User: What surface of the target, a DUF1330 domain-containing protein from Actinomycetes, does this antibody Fv cover?

Target: MSAYVISEVRIRDESLAGQYMKLAAASIEKHGGRYVVRGAEPVVAEGDWDDDRRVVVVEFPDMKHLEDWYASSDYVEALKLRKDAVDRRLLFVHGVAPSNSER

Starting antibody: VH: QVQLVQSGAEVKKPGASVKVSCKAFGYISTNNKIHWVRQAPGQGLEWVGWIRLKSGKTRYAQKFQGRVTMTRDTSISTAYMELSRLRSDDTAVYYCARRNPLLGNALVSWGQGTMVTVSS VL: DIQMTQSPSSVSASVGDRVTIACQASQYLADFVNWYQQRPGKAPQLLIYKASILQSGVPSRFSGSGSGTDFTLTINSLQPEDFATYYCQQYLSQRRTFGGGTKLEIK

Modelled complex:
Amino acid sequence: MSAYVISEVRIRDESLAGQYMKLAAASIEKHGGRYVVRGAEPVVAEGDWDDDRRVVVVEFPDMKHLEDWYASSDYVEALKLRKDAVDRRLLFVHGVAPSNSER
Amino acid sequence: QVQLVQSGAEVKKPGASVKVSCKAFGYISTNNKIHWVRQAPGQGLEWVGWIRLKSGKTRYAQKFQGRVTMTRDTSISTAYMELSRLRSDDTAVYYCARRNPLLGNALVSWGQGTMVTVSS
Amino acid sequence: DIQMTQSPSSVSASVGDRVTIACQASQYLADFVNWYQQRPGKAPQLLIYKASILQSGVPSRFSGSGSGTDFTLTINSLQPEDFATYYCQQYLSQRRTFGGGTKLEIK
Repeated sequence: MSAYVISEVRIRDESLAGQYMKLAAASIEKHGGRYVVRGAEPVVAEGDWDDDRRVVVVEFPDMKHLEDWYASSDYVEALKLRKDAVDRRLLFVHGVAPSNSER
Repeated sequence: QVQLVQSGAEVKKPGASVKVSCKAFGYISTNNKIHWVRQAPGQGLEWVGWIRLKSGKTRYAQKFQGRVTMTRDTSISTAYMELSRLRSDDTAVYYCARRNPLLGNALVSWGQGTMVTVSS
Repeated sequence: DIQMTQSPSSVSASVGDRVTIACQASQYLADFVNWYQQRPGKAPQLLIYKASILQSGVPSRFSGSGSGTDFTLTINSLQPEDFATYYCQQYLSQRRTFGGGTKLEIK
């Protein structure tokens, strides 16, 4: 069952954000993650939205892969930059099981 | 399909101000942004800034801070760019463009351009 | 501001040639780069977004590649309508920046 990292992120420092993004991307790829949304500005259909925020969604094979990534030394190196690089709300959620009975 | 139509060409003296309009025909979400991009004769594209239609929030290129003001009137689907204290190197075609967040936040619907000439 | 350095500034080529245009960013951008085509006397038009995705209606002879700081636009088998100026643009920042442009001229 896939697991998802959902981040609503605002860039604080563009140079540090670039450095953080490079390290974060490498750690995600190494630990089996895949970006499904990478820093897109959302289309706001309804409600209020902070106009500097972007959305990141990363898919992992399961929650264990996600948790192993988050605790990994690779990602901890990225985290050293994150506080000064971006503000974020970070969520880990379970996906739904794929419906495969139709095949 | 959104179409952007801009106001006509302007000739100004140094030190004056110019205000260019950009009217949208067709649907544009009020949470969208209108960007302004200029191009001096024979030169490349230069981003000036954007305005978010719903809130009126703006972001300007550093070079234009203090000289540019972007506004909008959503009741007539129109965005404006005003550039003050004009000098000869402000002579350019000024474009407005709509960004599309589904296409990499690219600038996808461009106005026809407004020539602003600054000469003494 | 994030600087985008585009090279060459101009290129002469013949119909049927392969042309490659480079764009280098002053910092890591992931794939936050778009490419525009501008024909003489016309407004720019989107060609490629997210570094490599062709806009609808763009011929397959165009391709984009790159990630990080180095990006390329390639035109395979140049056609007469491709003589234009090409611009890269970063959109990582809310303050967008364009490359200086590459003017593609007929040889």

Model: The light chain lies against a helical stretch from target Glu14 to Lys22 and the nearby strand residues Ile11, Arg38, Gly39 and Arg54. The heavy chain covers loops carrying target Val43, Val44 and the acidic Glu41, Asp51 and Asp52. Numbering runs sequentially along each chain, without an antibody scheme. However plausible they seem, all structures and binding effects here are computed, not measured.

User: What does light Y28R do in the first round?

Model: It is predicted to impair binding severely. In CDR-L1, Tyr28 rests against target Gly18, Met21 and Lys22 and hydrogen-bonds to Arg38. The arginine variant cannot be placed reliably, so its contacts are unknown, but a positive charge between target Lys22 and Arg38 is probably a poor substitute for a ring. The starting design remains the parent sequence, on which each swap is made.

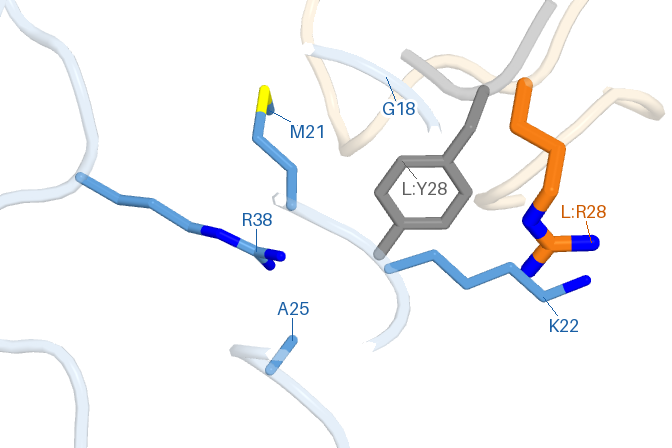
Light Y28R, overlaid on the earlier design's pose, with the old side chain gray, the new one orange, and target Gly18, Met21, Lys22 and Arg38 blue. Dashes in these pictures mark polar contacts in a single prediction; the description keeps to bonds found in a majority of the models.

User: What about light F32T together with light Q94R?

Model: The pair is predicted to diminish binding sharply and is dropped. Light Phe32 normally lies against target Arg38 and Gly39, while light Gln94 hydrogen-bonds to target Glu41. No dependable structure emerges for the variant. Losing the ring or bringing an arginine near target Arg54 could each be responsible.

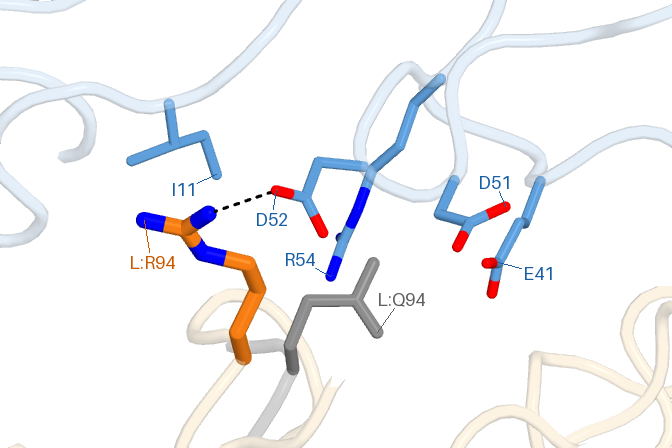
Light Q94R with target Ile11, Glu41, Asp51, Asp52 and Arg54.

User: How does heavy R99F fare?

Model: This swap is predicted to improve binding, and it enters the parent sequence. Despite its complementary charge, Arg99 in CDR-H3 only grazes target Glu41, whereas phenylalanine settles against it. Nearby, heavy Pro101 shifts from target Val43 to Glu41, and heavy Asn105 gains a hydrogen bond to the target Gly39 backbone, although light-chain contacts with Arg38 and Gly39 loosen. A close-fitting ring seems worth more here than a poorly placed charge.

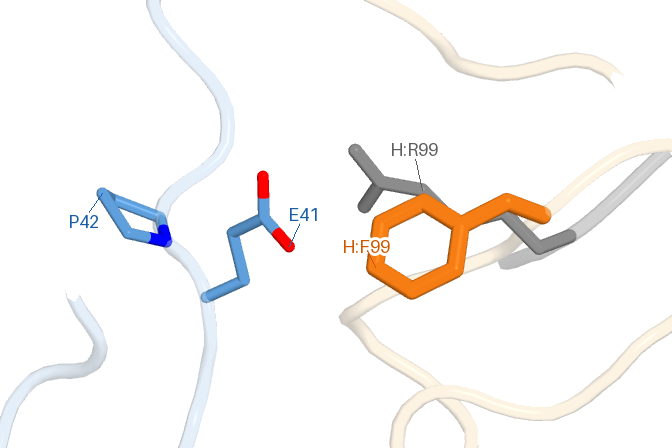
Heavy R99F with target Glu41 and Pro42.

User: And heavy F99Q at the same position?

Model: Glutamine is predicted to impair binding, so Phe99 stays. It hydrogen-bonds to target Glu41, but the ring's packing disappears, as does the bond from heavy Asn105 to target Gly39. The light-chain contacts return, apparently without making up the difference. A hydrogen bond alone may not replace a ring here.

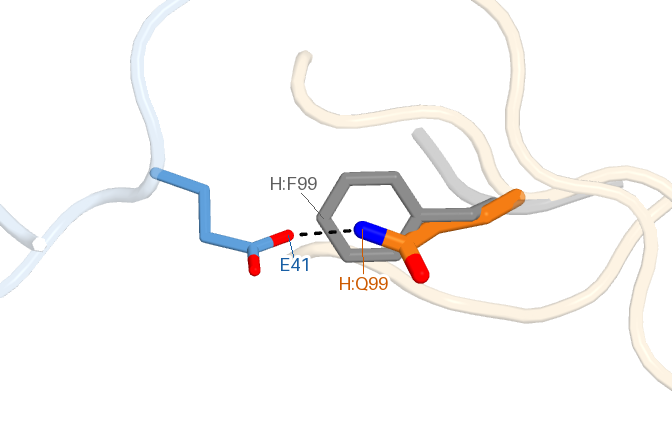
Heavy F99Q with target Glu41.

User: What happens with heavy P101Y?

Model: It is predicted to diminish binding and is not kept. Pro101 in CDR-H3 leans on target Glu41; tyrosine meets Val43 instead, and heavy Asn105 loses its bond to target Gly39. Proline restricts the backbone, so it may help hold this loop in a useful shape.

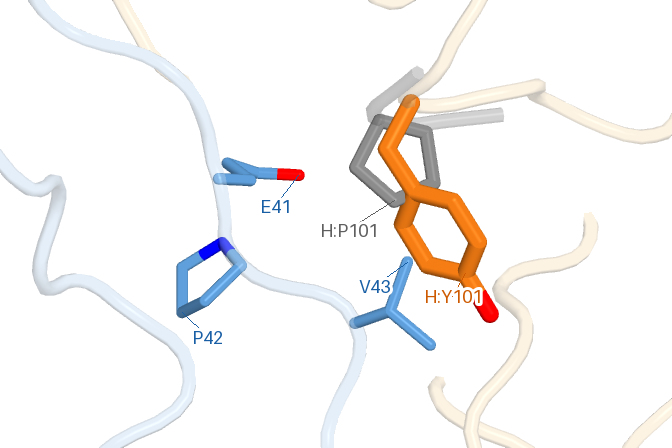
Heavy P101Y with target Glu41, Pro42 and Val43.

User: What comes of light Q27L?

Model: Predicted binding is about unchanged, and the parent sequence keeps Gln27. This CDR-L1 glutamine hydrogen-bonds to the backbone of target Glu14, while leucine lies against Glu14 and Ser15. The polar and nonpolar contacts appear to be a roughly even trade.

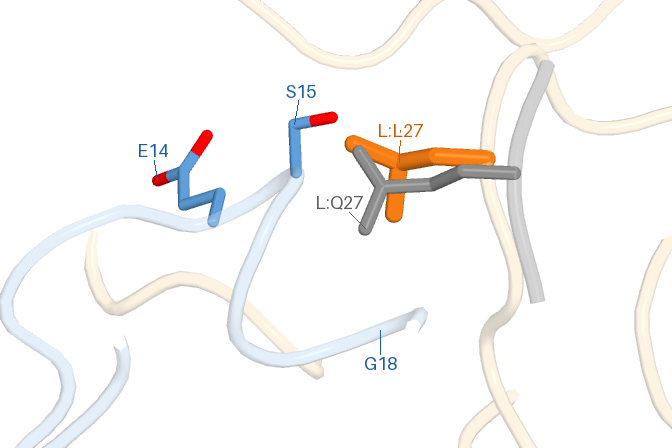
Light Q27L with target Glu14, Ser15 and Gly18.

User: How does the round with light Y28H go?

Model: Histidine is predicted to impair binding, so tyrosine remains. The smaller ring still touches target Gly18 and Lys22 and adds a hydrogen bond to the Gly18 backbone, but it no longer covers Met21. That hydrophobic contact probably matters more than the new bond.

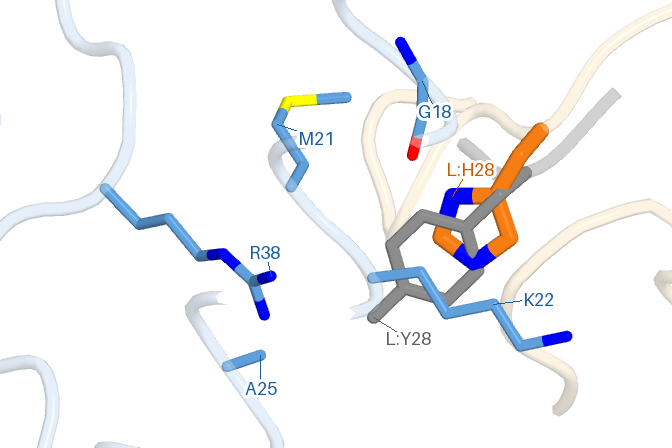
Light Y28H with target Gly18, Met21, Lys22 and Arg38.

User: And light Y28E?

Model: This too is predicted to diminish binding and is set aside. Glutamate keeps contact with target Gly18 and Lys22 but gives up Met21, and light Ile2 slips off target Glu14. No salt bridge appears with target Lys22 or Arg38. With both charges faring poorly, the position seems to favor a broad aromatic surface.

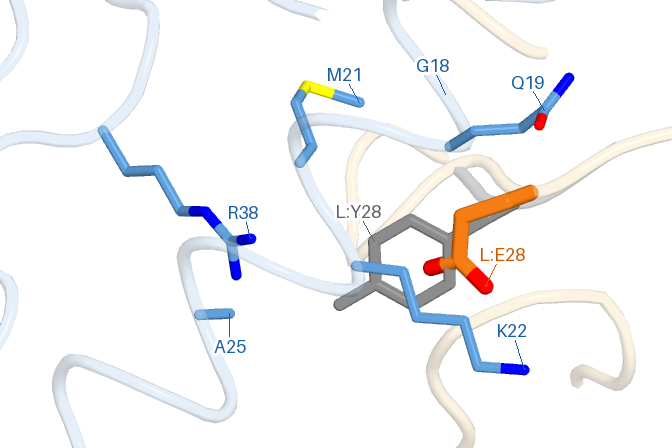
Light Y28E with target Gly18, Met21, Lys22 and Arg38.

User: What about heavy N105A with light L92F?

Model: Together they are predicted to boost binding, and both join the parent sequence. In CDR-L3, Leu92 contacts target Ile11 and Met21. Phenylalanine keeps those, extends to Ala17 and Gly18, and preserves the hydrogen bond from its own backbone to target Arg54. Heavy Ala105 gives up asparagine's bonds to the target backbone at Gly39 and Glu41 and makes no lasting contact.

Elsewhere, heavy Pro101 regains target Val43, light Tyr28 its bond to target Arg38, and light Phe32 its contact with target Gly39. Fuller coverage of the hydrophobic patch is a plausible cause, but this round cannot separate the two swaps.

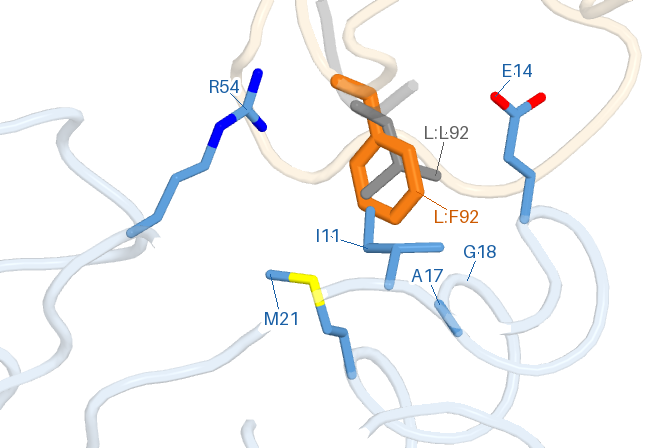
Light L92F with target Ile11, Ala17, Gly18, Met21 and Arg54.

User: What does heavy F99H do?

Model: It is predicted to improve binding and is carried forward. Like phenylalanine, histidine presses against target Glu41, but it also hydrogen-bonds to it, seemingly combining what phenylalanine and glutamine offer separately. Heavy Arg52 gains a bond to the target Asp51 backbone and light Phe32 reaches target Arg54, while heavy Asn31 loses its bond to target Val44.

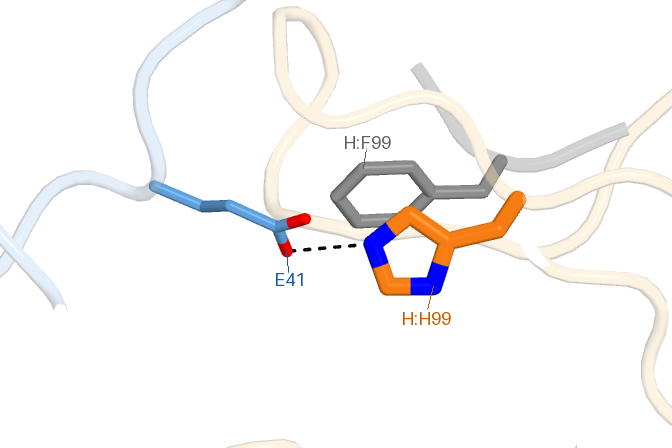
Heavy F99H with target Glu41.

User: How about heavy L102F plus light Y28F?

Model: The combination is predicted to impair binding, and neither swap is kept. Heavy Phe102 touches target Val43 as leucine does. Light Phe28 retains tyrosine's helix contacts but lacks the hydroxyl that bonds to target Arg38. Heavy Arg52 also loses its bond to the target Asp51 backbone, and heavy Lys54 its salt bridge to target Asp48. The missing hydroxyl, the added bulk in CDR-H3, or both could be the cause.

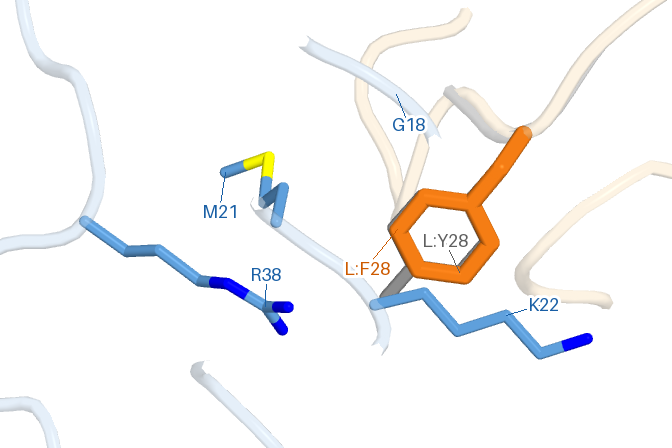
Light Y28F with target Gly18, Met21, Lys22 and Arg38.

User: And light F92L with light R95K?

Model: These swaps are predicted to diminish binding, so the parent sequence stands. Leucine at light 92 holds target Ile11 and Met21 but withdraws from Ala17 and Gly18, and heavy Ser55 loses a hydrogen bond to target Asp51. Either residue at light 95 only brushes target Glu14. This points toward the lost ring, though the lysine's share is unknown.

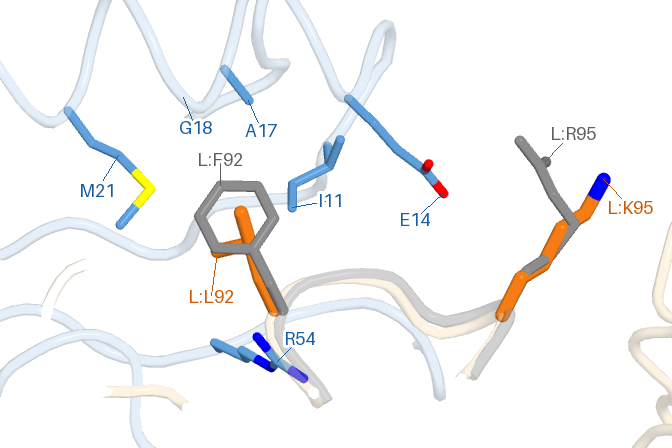
Light F92L and R95K with target Ile11, Glu14, Ala17, Gly18 and Met21.

User: What follows from heavy K33N and light F92N?

Model: They are predicted to impair binding greatly and are discarded. In the parent sequence, heavy Lys33 of CDR-H1 sits at the fringe of target Glu41 and Asp51, while light Phe92 covers the hydrophobic patch. The variant has no trustworthy placement. A small polar amide probably suits that patch poorly, and removing a positive charge near the acidic loops may add to the cost.

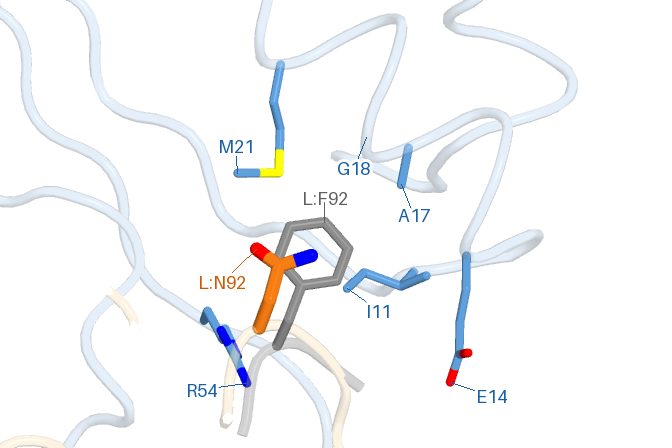
Light F92N with target Ile11, Ala17, Gly18, Met21 and Arg54.

User: How does heavy A105K turn out?

Model: Lysine is predicted to diminish binding, leaving alanine in place. Ala105 hardly reaches target Glu41. Lysine does lie against it, but also brings its charge close to target Arg54, which loses its contact with light Phe32 and its bond to the light Tyr91 backbone. Repulsion and crowding likely outweigh the added contact.

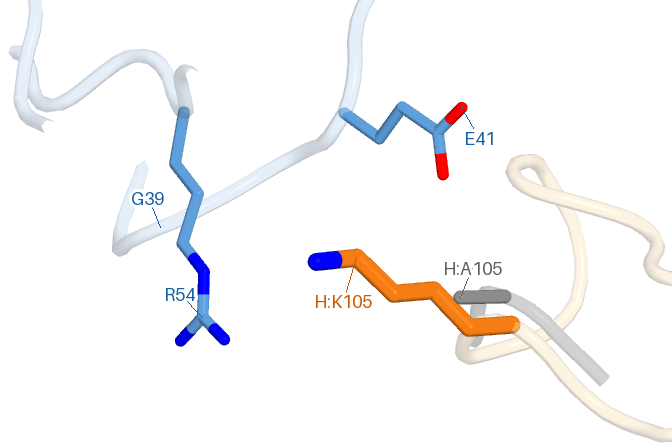
Heavy A105K with target Gly39, Glu41 and Arg54.

User: What about heavy R52K?

Model: The swap is predicted to leave binding much the same, and Arg52 is retained. This CDR-H2 arginine forms salt bridges with target Glu41 and Asp51, resting on Asp51 and bonding to its backbone. Lysine instead pairs with target Asp52 and bonds to the backbones of Asp50 and Asp51, while heavy Ser55 and Lys57 lose contacts with Asp51. The acidic loop seems to offer a positive side chain alternative partners.

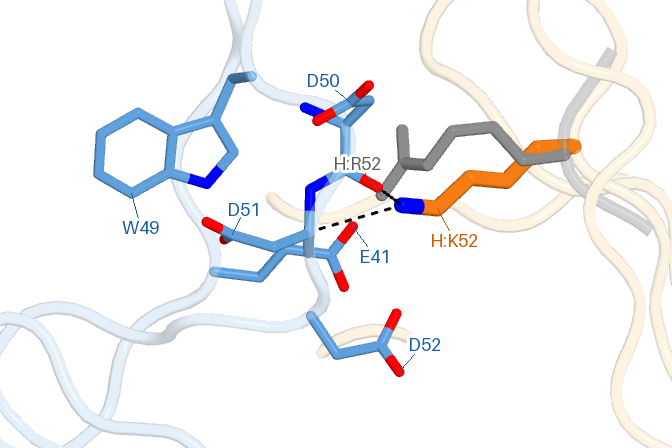
Heavy R52K with target Glu41, Asp50, Asp51 and Asp52.

User: And heavy R52H with light F32V?

Model: This pair is predicted to impair binding and is not adopted. Heavy His52 still touches target Asp51, but without arginine's salt bridges or hydrogen bond, and its CDR-H2 neighbors lose contacts with target Asp48 and Asp51. Light Val32 scarcely meets target Arg54, where phenylalanine covers both it and Gly39. New contacts from light Phe92 and Ser93 apparently fail to compensate, and either swap could be to blame.

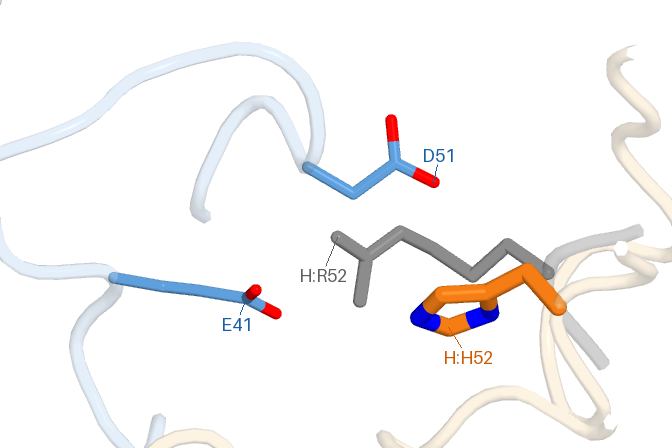
Heavy R52H with target Glu41 and Asp51.

User: Which design is best overall?

Model: It is the one carrying heavy R99H, heavy N105A and light L92F. Together these are predicted to boost binding greatly over the start, and the interface is modelled with confidence.

Best design: VH: QVQLVQSGAEVKKPGASVKVSCKAFGYISTNNKIHWVRQAPGQGLEWVGWIRLKSGKTRYAQKFQGRVTMTRDTSISTAYMELSRLRSDDTAVYYCARHNPLLGAALVSWGQGTMVTVSS VL: DIQMTQSPSSVSASVGDRVTIACQASQYLADFVNWYQQRPGKAPQLLIYKASILQSGVPSRFSGSGSGTDFTLTINSLQPEDFATYYCQQYFSQRRTFGGGTKLEIK

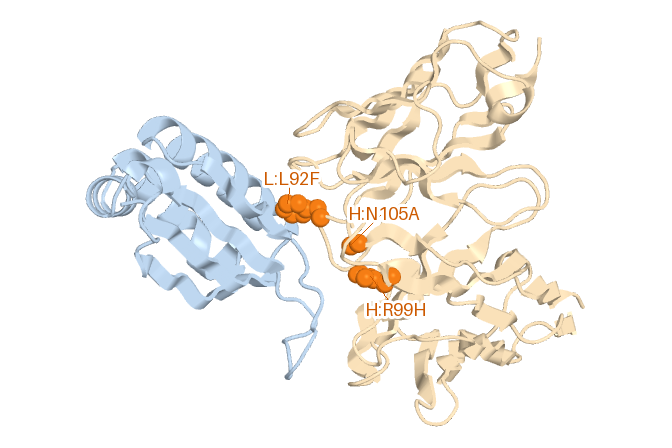
The whole final complex, with the target pale blue, the binder pale orange and side chains that differ from the start as orange spheres.

User: So what does this target want from a binder?

Model: On the helical side, the predictions favor aromatic rings: tyrosine at light 28, covering target Met21 and bonding to Arg38, and phenylalanine at light 92, spanning target Ile11, Ala17, Gly18 and Met21. Light Phe32 adds a ring against target Gly39 and Arg54. The evidence for light 32 and 92 comes only from paired swaps.

Around target Glu41, they favor a ring that can also hydrogen-bond at heavy 99, proline at heavy 101, and probably a small neutral residue at heavy 105. Target Asp48, Asp51 and Asp52 are met by a positive CDR-H2, with arginine or lysine at heavy 52 alongside Lys54, Lys57 and Arg59.

The predictions argue against charged or smaller residues at light 28, against giving up the interface rings, and against positive charge near target Arg38 or Arg54, even when an acidic partner lies close by.